# Substitutions in a minibinder against EcoKI HsdS

A phenylalanine on a helix of the target sits among tyrosines, leucines and isoleucines, in a largely nonpolar patch with acidic residues nearby. The target is HsdS, the DNA specificity subunit of the bacterial EcoKI restriction-modification system, and the binder is a helical miniprotein of 69 residues. All structures and binding effects here are computed predictions, so experiments might show something different.

Target sequence: MQNNALSRAELSSADGKVMNVHYGDILIKYGEVIDVKKDELTYLLDESLVKKYQTSLLQNGDIIIADAAEDETVGKCSEMAGLTDEIVLSGLHTIPCRPKENFAEGYLGYYMNSGSYHDQLLPLIQGTKISSISKSAIQNTYIMYPKAESEQEQIGAYFKQLDRLITLHQRKLSKII

Starting binder sequence: EEFSEESEDEEAELVKKILSFDNDVFLEILAKRIVKLGFPEIKDFALESAKRNGRSEAFEKYLEKIRSQ

Predicted structure:
């Protein structure tokens, strides 16, 4: 799958037709699962660029990995969810991955951000000031998962519910301030 | 939007369910949520649940790791 090299200047936070996942938002803004209907994505200013990337449009279950960061958060990722008719591209300093096997929604997003997966990347990180990881480094990792899909579903659902409750508590505290 | 004690009970139940899995893969992610929440009652409940499921040593290690960051 291909990503684009669009900078923040080539994106809009205002409504548009083509959404984009920027690596900086993976590192700081998004959690383990991006719900395109609830999370705030950026949009392409030049929608004609979608024609260049038609074979690399993101789908539910795709994993978007930030391949550059200023620290050990390099390799942080987000799973795509909530897509119905939205058009979404993988942006600057991202590696879009499409699993060859079906996983329950949310499982890979939480697993691949766990120490069990991310620690595989740590010795493969390159650079001293800007940390980076390569596509080949990611291809050499292995994915652990329970055989039972129902256990995958429970893990994804429980963390999704817990994160919703944490968000609600954070909003309550913000209103007091 | 509801601001009730029921949401704290729901959080405790979710923590209990996560701790019931027979693996340590997700304990660090859970520990990050517990520290982020900052509620002493949830942390105490999680520690007791981890003890009942034989996970207290691993879970306490992750809690300490996160606090030291």

Every substitution is in the binder, and each design is built on and compared with the best design so far.

## L14H and L37M

Q: What do L14H in helix 1 and L37M in helix 2 do together?

A: Predicted binding is weaker, and the starting design stays. Binder Leu14 lay against target Tyr158, Gln161 and Leu162, and binder Leu37 against target Ile166. The new design cannot be placed reliably. Polar histidine may suit this patch poorly, but either substitution could be responsible.

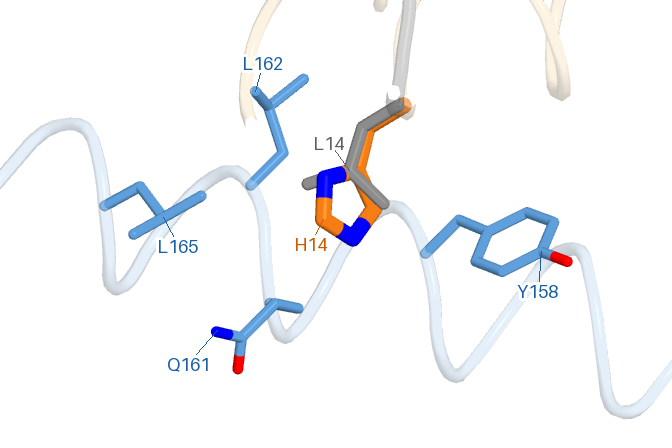
L14H with target Tyr158, Gln161, Leu162 and Leu165, showing the old side chain in gray, the new in orange and target residues in blue. Each close-up shows one of several predicted models, with close polar atoms joined by dashes; the description keeps to bonds found in a majority of the models.

## E2G

Q: How does E2G, in the N-terminal loop, fare?

A: It gives a better predicted binder and is carried forward. Neither glutamate nor glycine here touches the target steadily, although binder Lys36 now meets target Ile166. Any benefit is probably indirect, perhaps from a freer backbone or less negative charge.

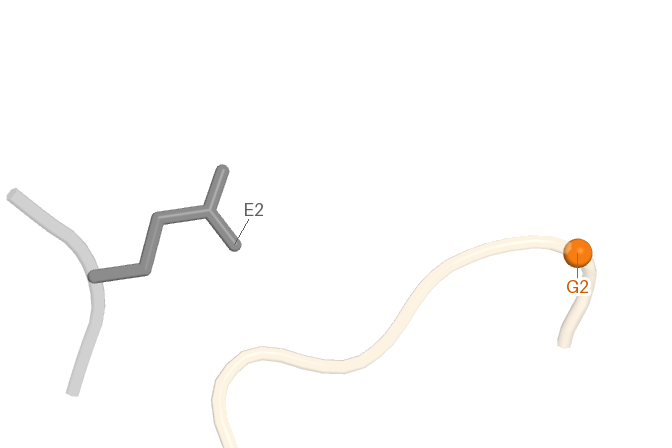
E2G, with the old binder laid onto the new pose and no target residue near enough to draw.

## L37I

Q: What follows from L37I in helix 2?

A: The modelled interaction gets much weaker, so leucine stays. Both isomers rest on target Ile166, and the contacts do not explain the loss. Isoleucine branches closer to the backbone, which may fit this helical position less well.

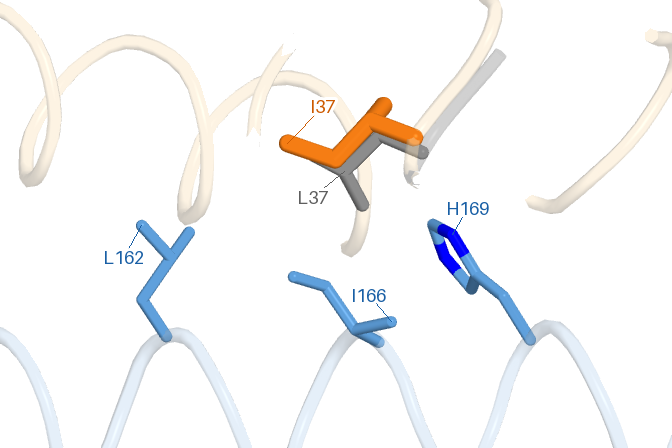
L37I with target Leu162, Ile166 and His169.

## L14F and R33F

Q: What happens when L14F and R33F put phenylalanines in helices 1 and 2?

A: Predicted affinity is much lower, and neither is kept. Binder Arg33 formed salt bridges with target Glu32 and Asp163 while lying along Leu162 and Ile166; binder Leu14 met target Tyr158, Gln161 and Leu162. The new pose is uncertain, but an uncharged ring cannot replace those salt bridges.

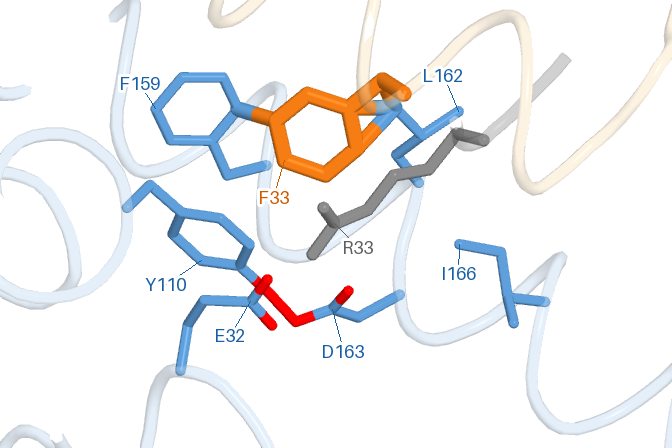
R33F with target Glu32, Tyr110, Phe159, Leu162, Asp163 and Ile166.

## R33F

Q: What does R33F do alone?

A: It makes a much poorer predicted binder, and arginine stays. The ring touches target Phe159, Leu162, Asp163 and Ile166, but the salt bridges are gone. Binder Phe26 also loses target Tyr110 and Tyr111, and binder Glu11 loses target Leu162. A new hydrogen bond from binder Glu28 to the backbone of target Gly115 does not compensate, suggesting that charge pairing at position 33 matters.

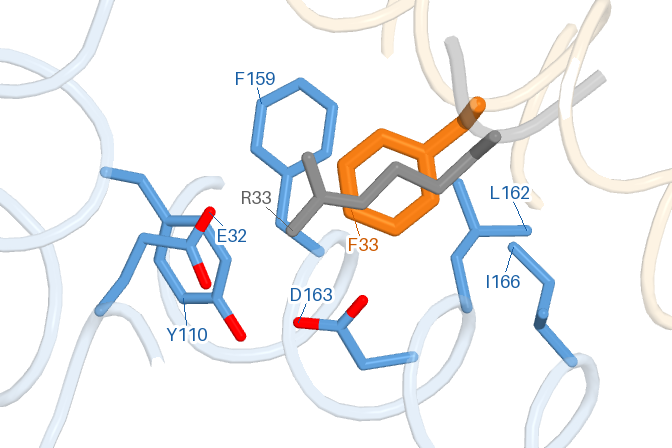
R33F beside target Glu32, Tyr110, Phe159, Leu162, Asp163 and Ile166.

## S7D and R33H

Q: How does S7D in helix 1 combine with R33H?

A: Predicted binding is far weaker, and both are dropped. Binder Ser7 only grazed target Leu165, His169 and Lys172, whereas binder Arg33 held the salt bridges. No dependable pose emerges. Histidine, shorter and mostly neutral, is plausibly a poor stand-in for arginine.

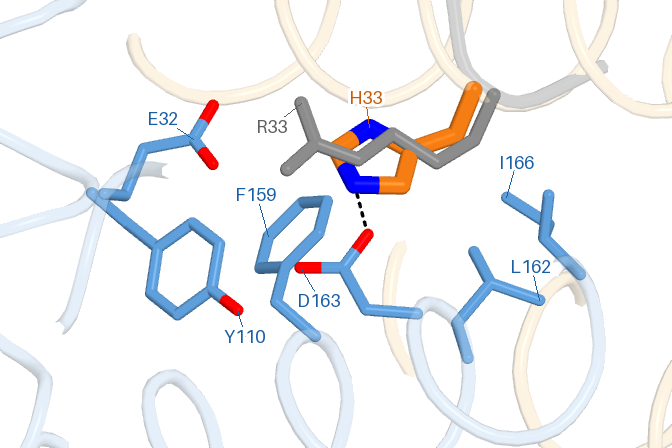
R33H with target Glu32, Tyr110, Phe159, Leu162, Asp163 and Ile166.

## E10N and I18L

Q: What comes of E10N and I18L, both in helix 1?

A: Predicted affinity is about the same, and neither is adopted. Binder Glu10 rested on target Leu165, which asparagine only brushes. Leucine at binder position 18 meets target Tyr158 and Phe159 just as isoleucine did, so either nonpolar shape appears acceptable.

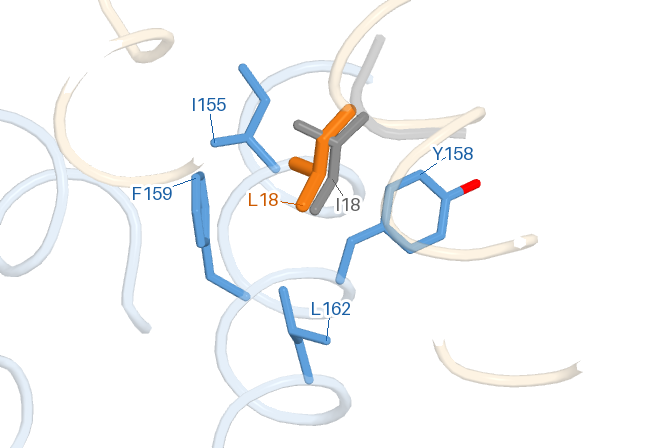
I18L with target Ile155, Tyr158, Phe159 and Leu162.

## L30Q

Q: What is the effect of L30Q in helix 2?

A: It is expected to hurt greatly, so leucine stays. Binder Leu30 sat against target Phe159, and with glutamine the binder has no reliable placement. A likely reason is the cost of burying a polar amide beside an aromatic ring without hydrogen-bond partners.

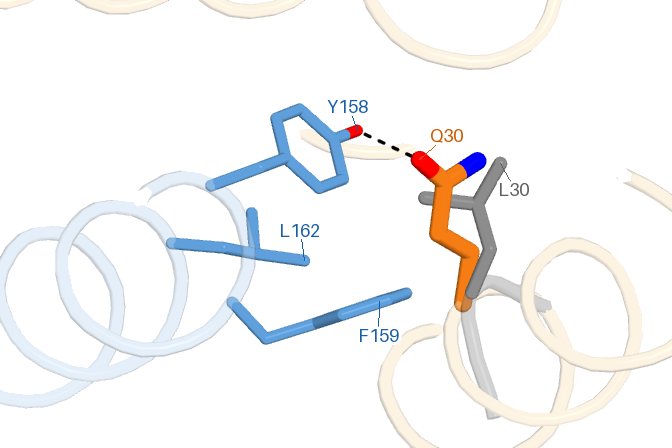
L30Q with target Tyr158, Phe159 and Leu162.

## E11I and F26V

Q: What do E11I in helix 1 and F26V in helix 2 bring?

A: The modelled interaction gets much stronger, and both are carried forward. Binder Ile11 gives up glutamate's hydrogen bond to target His169 but still meets Leu162 and Leu165, plausibly better partners for a nonpolar side chain. Binder Val26 keeps target Ile155 and Phe159, without phenylalanine's reach to Tyr107, Tyr110 and Tyr111.

Elsewhere, binder Glu28 settles against target Gly115 and hydrogen-bonds to the backbone there and at Ser116, while binder Lys36 leaves target Ile166. The smaller valine may let helix 2 seat better, though neither substitution can be credited alone.

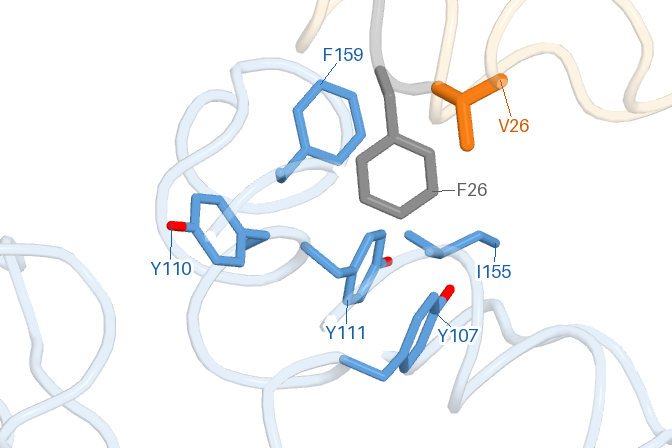
F26V with target Tyr107, Tyr110, Tyr111, Ile155 and Phe159.

## E28Y and L30V

Q: How does the design respond to E28Y and L30V in helix 2?

A: It becomes a far poorer predicted binder, and both are discarded. Binder Tyr28 lies on target Ser114 and Gly115 without glutamate's backbone hydrogen bonds, while binder Val30 still reaches target Phe159. Nearby, binder Ile29 loses target Ser114 and binder Arg33 loses target Tyr110. The missing hydrogen bonds, the shorter side chain at 30, or both could be responsible.

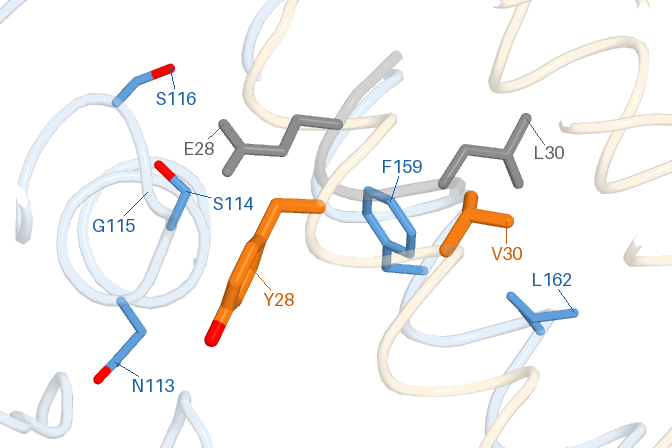
E28Y and L30V with target Asn113, Ser114, Gly115, Ser116, Phe159 and Leu162.

## E1S and E48R

Q: What about E1S at the N-terminus with E48R in helix 3?

A: Predicted affinity is higher, and both join the best design so far. Binder Glu1 skimmed target Lys172, serine has no steady contact, and position 48 has none before or after. The contacts do not explain the gain, though the binder's reduced negative charge might.

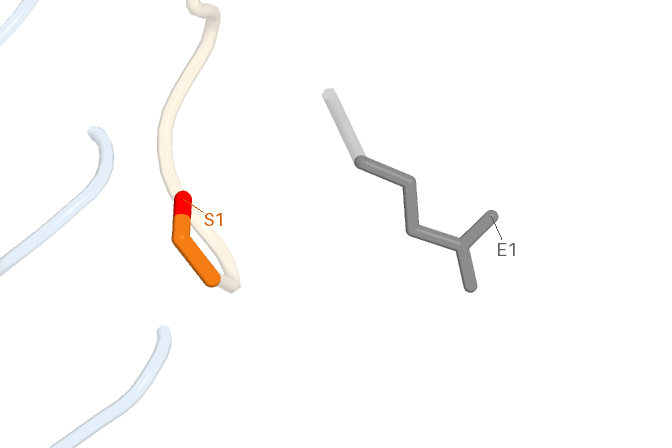
E1S, with the old binder laid onto the new pose and no target residue close enough to show.

## S7D and D9E

Q: What results from S7D and D9E in helix 1?

A: Predicted binding is essentially unchanged, and neither is kept. Binder Ser7 grazed target Lys172, and aspartate grazes both that residue and Leu165. Binder position 9 stays off the target, while binder Lys36 regains target Ile166. This tolerance suggests that R33H was the main problem in the earlier pairing with S7D.

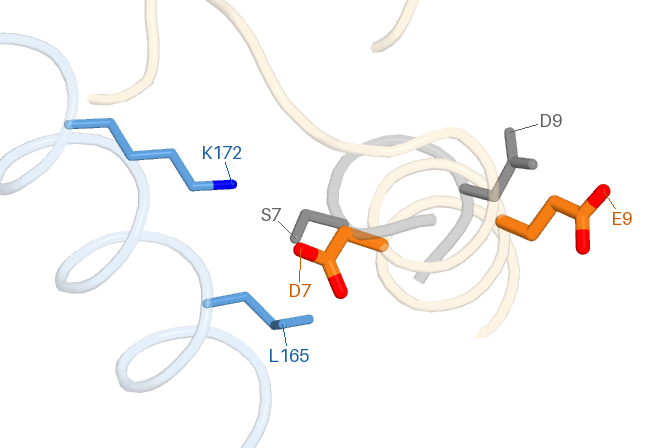
S7D and D9E with target Leu165 and Lys172.

## E10M and L30W

Q: How do E10M in helix 1 and L30W in helix 2 fare?

A: The modelled interaction gets far weaker, and the pair is dropped. Binder Met10 keeps glutamate's contact with target Leu165. Binder Trp30 extends beyond target Phe159 to Leu162, which binder Ile11 no longer touches. The large ring may crowd the interface, although its effect is not isolated.

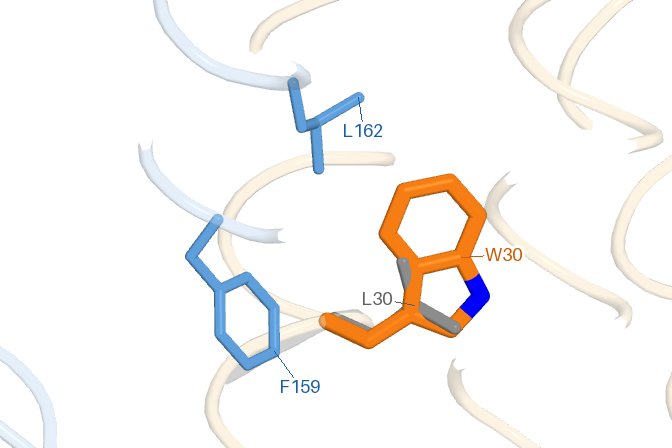
L30W with target Phe159 and Leu162.

## I18V and F21T

Q: What happens with I18V in helix 1 and F21T in the following loop?

A: The pair is expected to hurt and is not retained. Binder Val18 still meets target Tyr158 and Phe159. Binder Phe21 spread over target Glu151, Gln154, Ile155 and Tyr158, whereas threonine scarcely reaches Glu151. Losing that cover is the likelier cause, even though binder Asn23 now touches target Ile155.

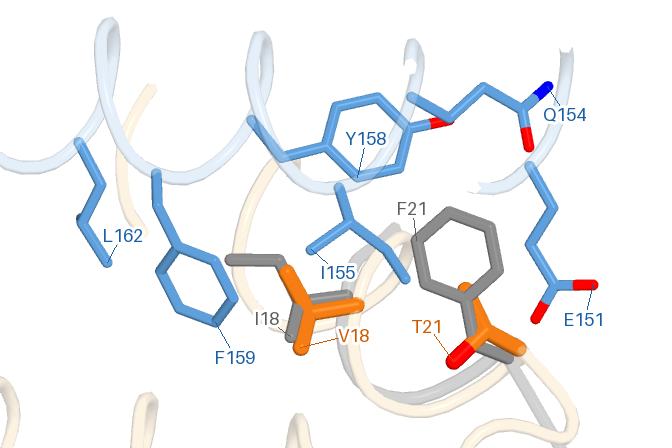
F21T and I18V with target Glu151, Gln154, Ile155, Tyr158, Phe159 and Leu162.

## L14V

Q: What does L14V do in helix 1?

A: Predicted affinity holds about level, and leucine stays. Valine keeps the same target partners, Tyr158, Gln161 and Leu162. Target His169 trades binder Phe3 for binder Ser7, Glu8 and Ile11, and Ile11 leaves target Leu162. A smaller aliphatic residue seems to be accommodated.

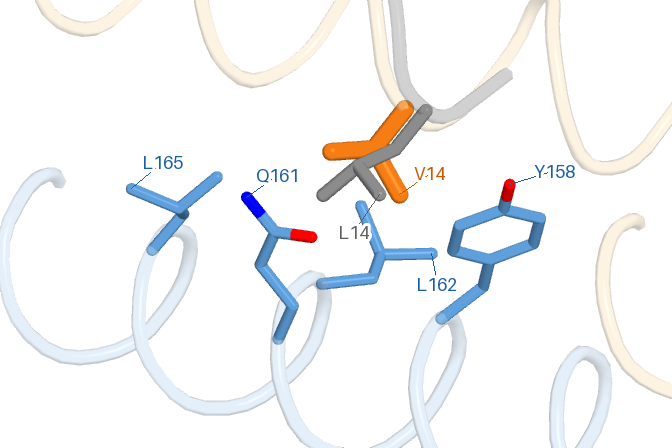
L14V with target Tyr158, Gln161, Leu162 and Leu165.

## L30I and F39P

Q: What follows from L30I in helix 2 and F39P in the loop after it?

A: Predicted binding is much weaker, so neither is adopted. Binder Ile30 retains target Phe159, but proline hardly reaches target His169, where binder Phe39 rested. Target Ser114 also switches from binder Ile29 to Glu28. Altered branching, the lost ring or proline's constrained backbone could each contribute.

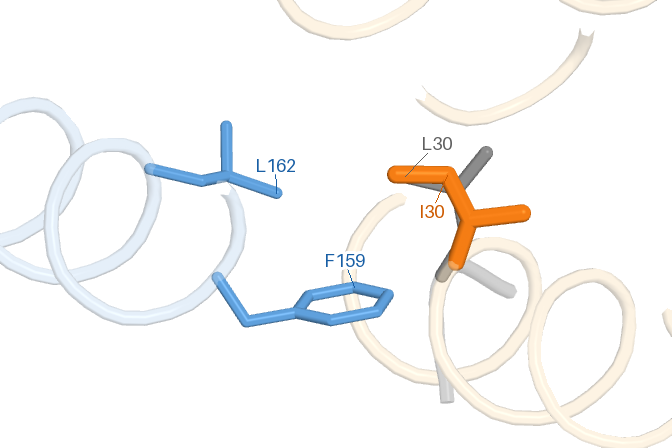
L30I with target Phe159 and Leu162.

## L14F

Q: What does L14F do alone?

A: It yields a poorer predicted binder, and leucine stays. The ring keeps target Tyr158, Gln161 and Leu162 and adds Leu165, so wider contact need not mean a better fit. Together with the valine and histidine designs, this suggests that the position suits aliphatic side chains better than rings.

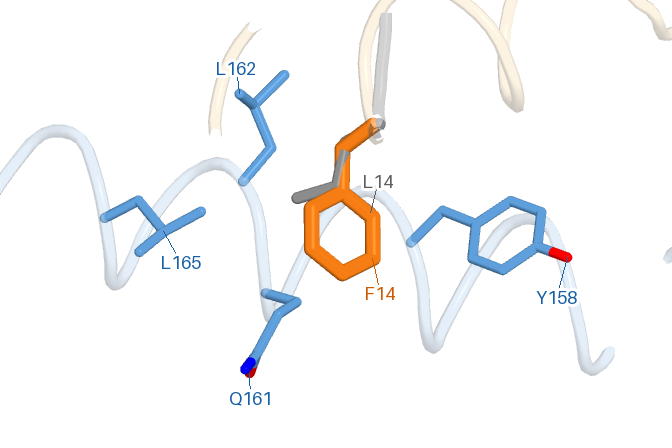
L14F with target Tyr158, Gln161, Leu162 and Leu165.

## E1S, E2G, E11I, F26V and E48R together

The best design overall carries these five substitutions. Its predicted binding is much stronger than that of the starting design, and its interface is modelled with confidence.

Final binder sequence: SGFSEESEDEIAELVKKILSFDNDVVLEILAKRIVKLGFPEIKDFALRSAKRNGRSEAFEKYLEKIRSQ

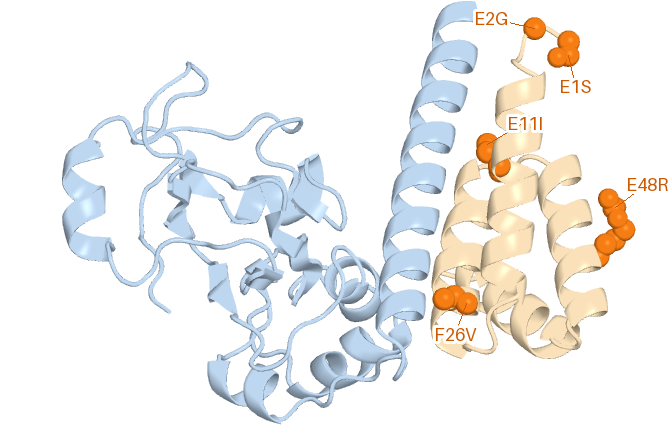
The final complex, with the target pale blue, the binder pale orange and side chains that differ from the start as orange spheres.

## What this target wants from a binder

The predictions favor aliphatic side chains along the target helix bearing Ile155, Tyr158, Phe159, Leu162, Leu165 and Ile166. Binder position 14 accepts leucine or valine, and position 18 appears to accept isoleucine or leucine. Binder Ile11 and Val26 are favored as a pair. Leucine is preferred at binder positions 30 and 37, where every design with a replacement has weaker predicted binding, although only L30Q and L37I are tested alone.

Around this core, the predictions favor binder Arg33 pairing with target Glu32 and Asp163. Less directly, paired substitutions support binder Glu28 against the target backbone at Gly115 and Ser116, binder Phe21 over target Ile155 and Tyr158, and binder Phe39 beside target His169. Fewer glutamates away from the interface may also help.

The changes to avoid in the binder are a ring at 14, a polar residue at 30, loss of the positive charge at 33 and isoleucine at 37, and probably also resizing Leu30 or removing the loop phenylalanines at 21 and 39.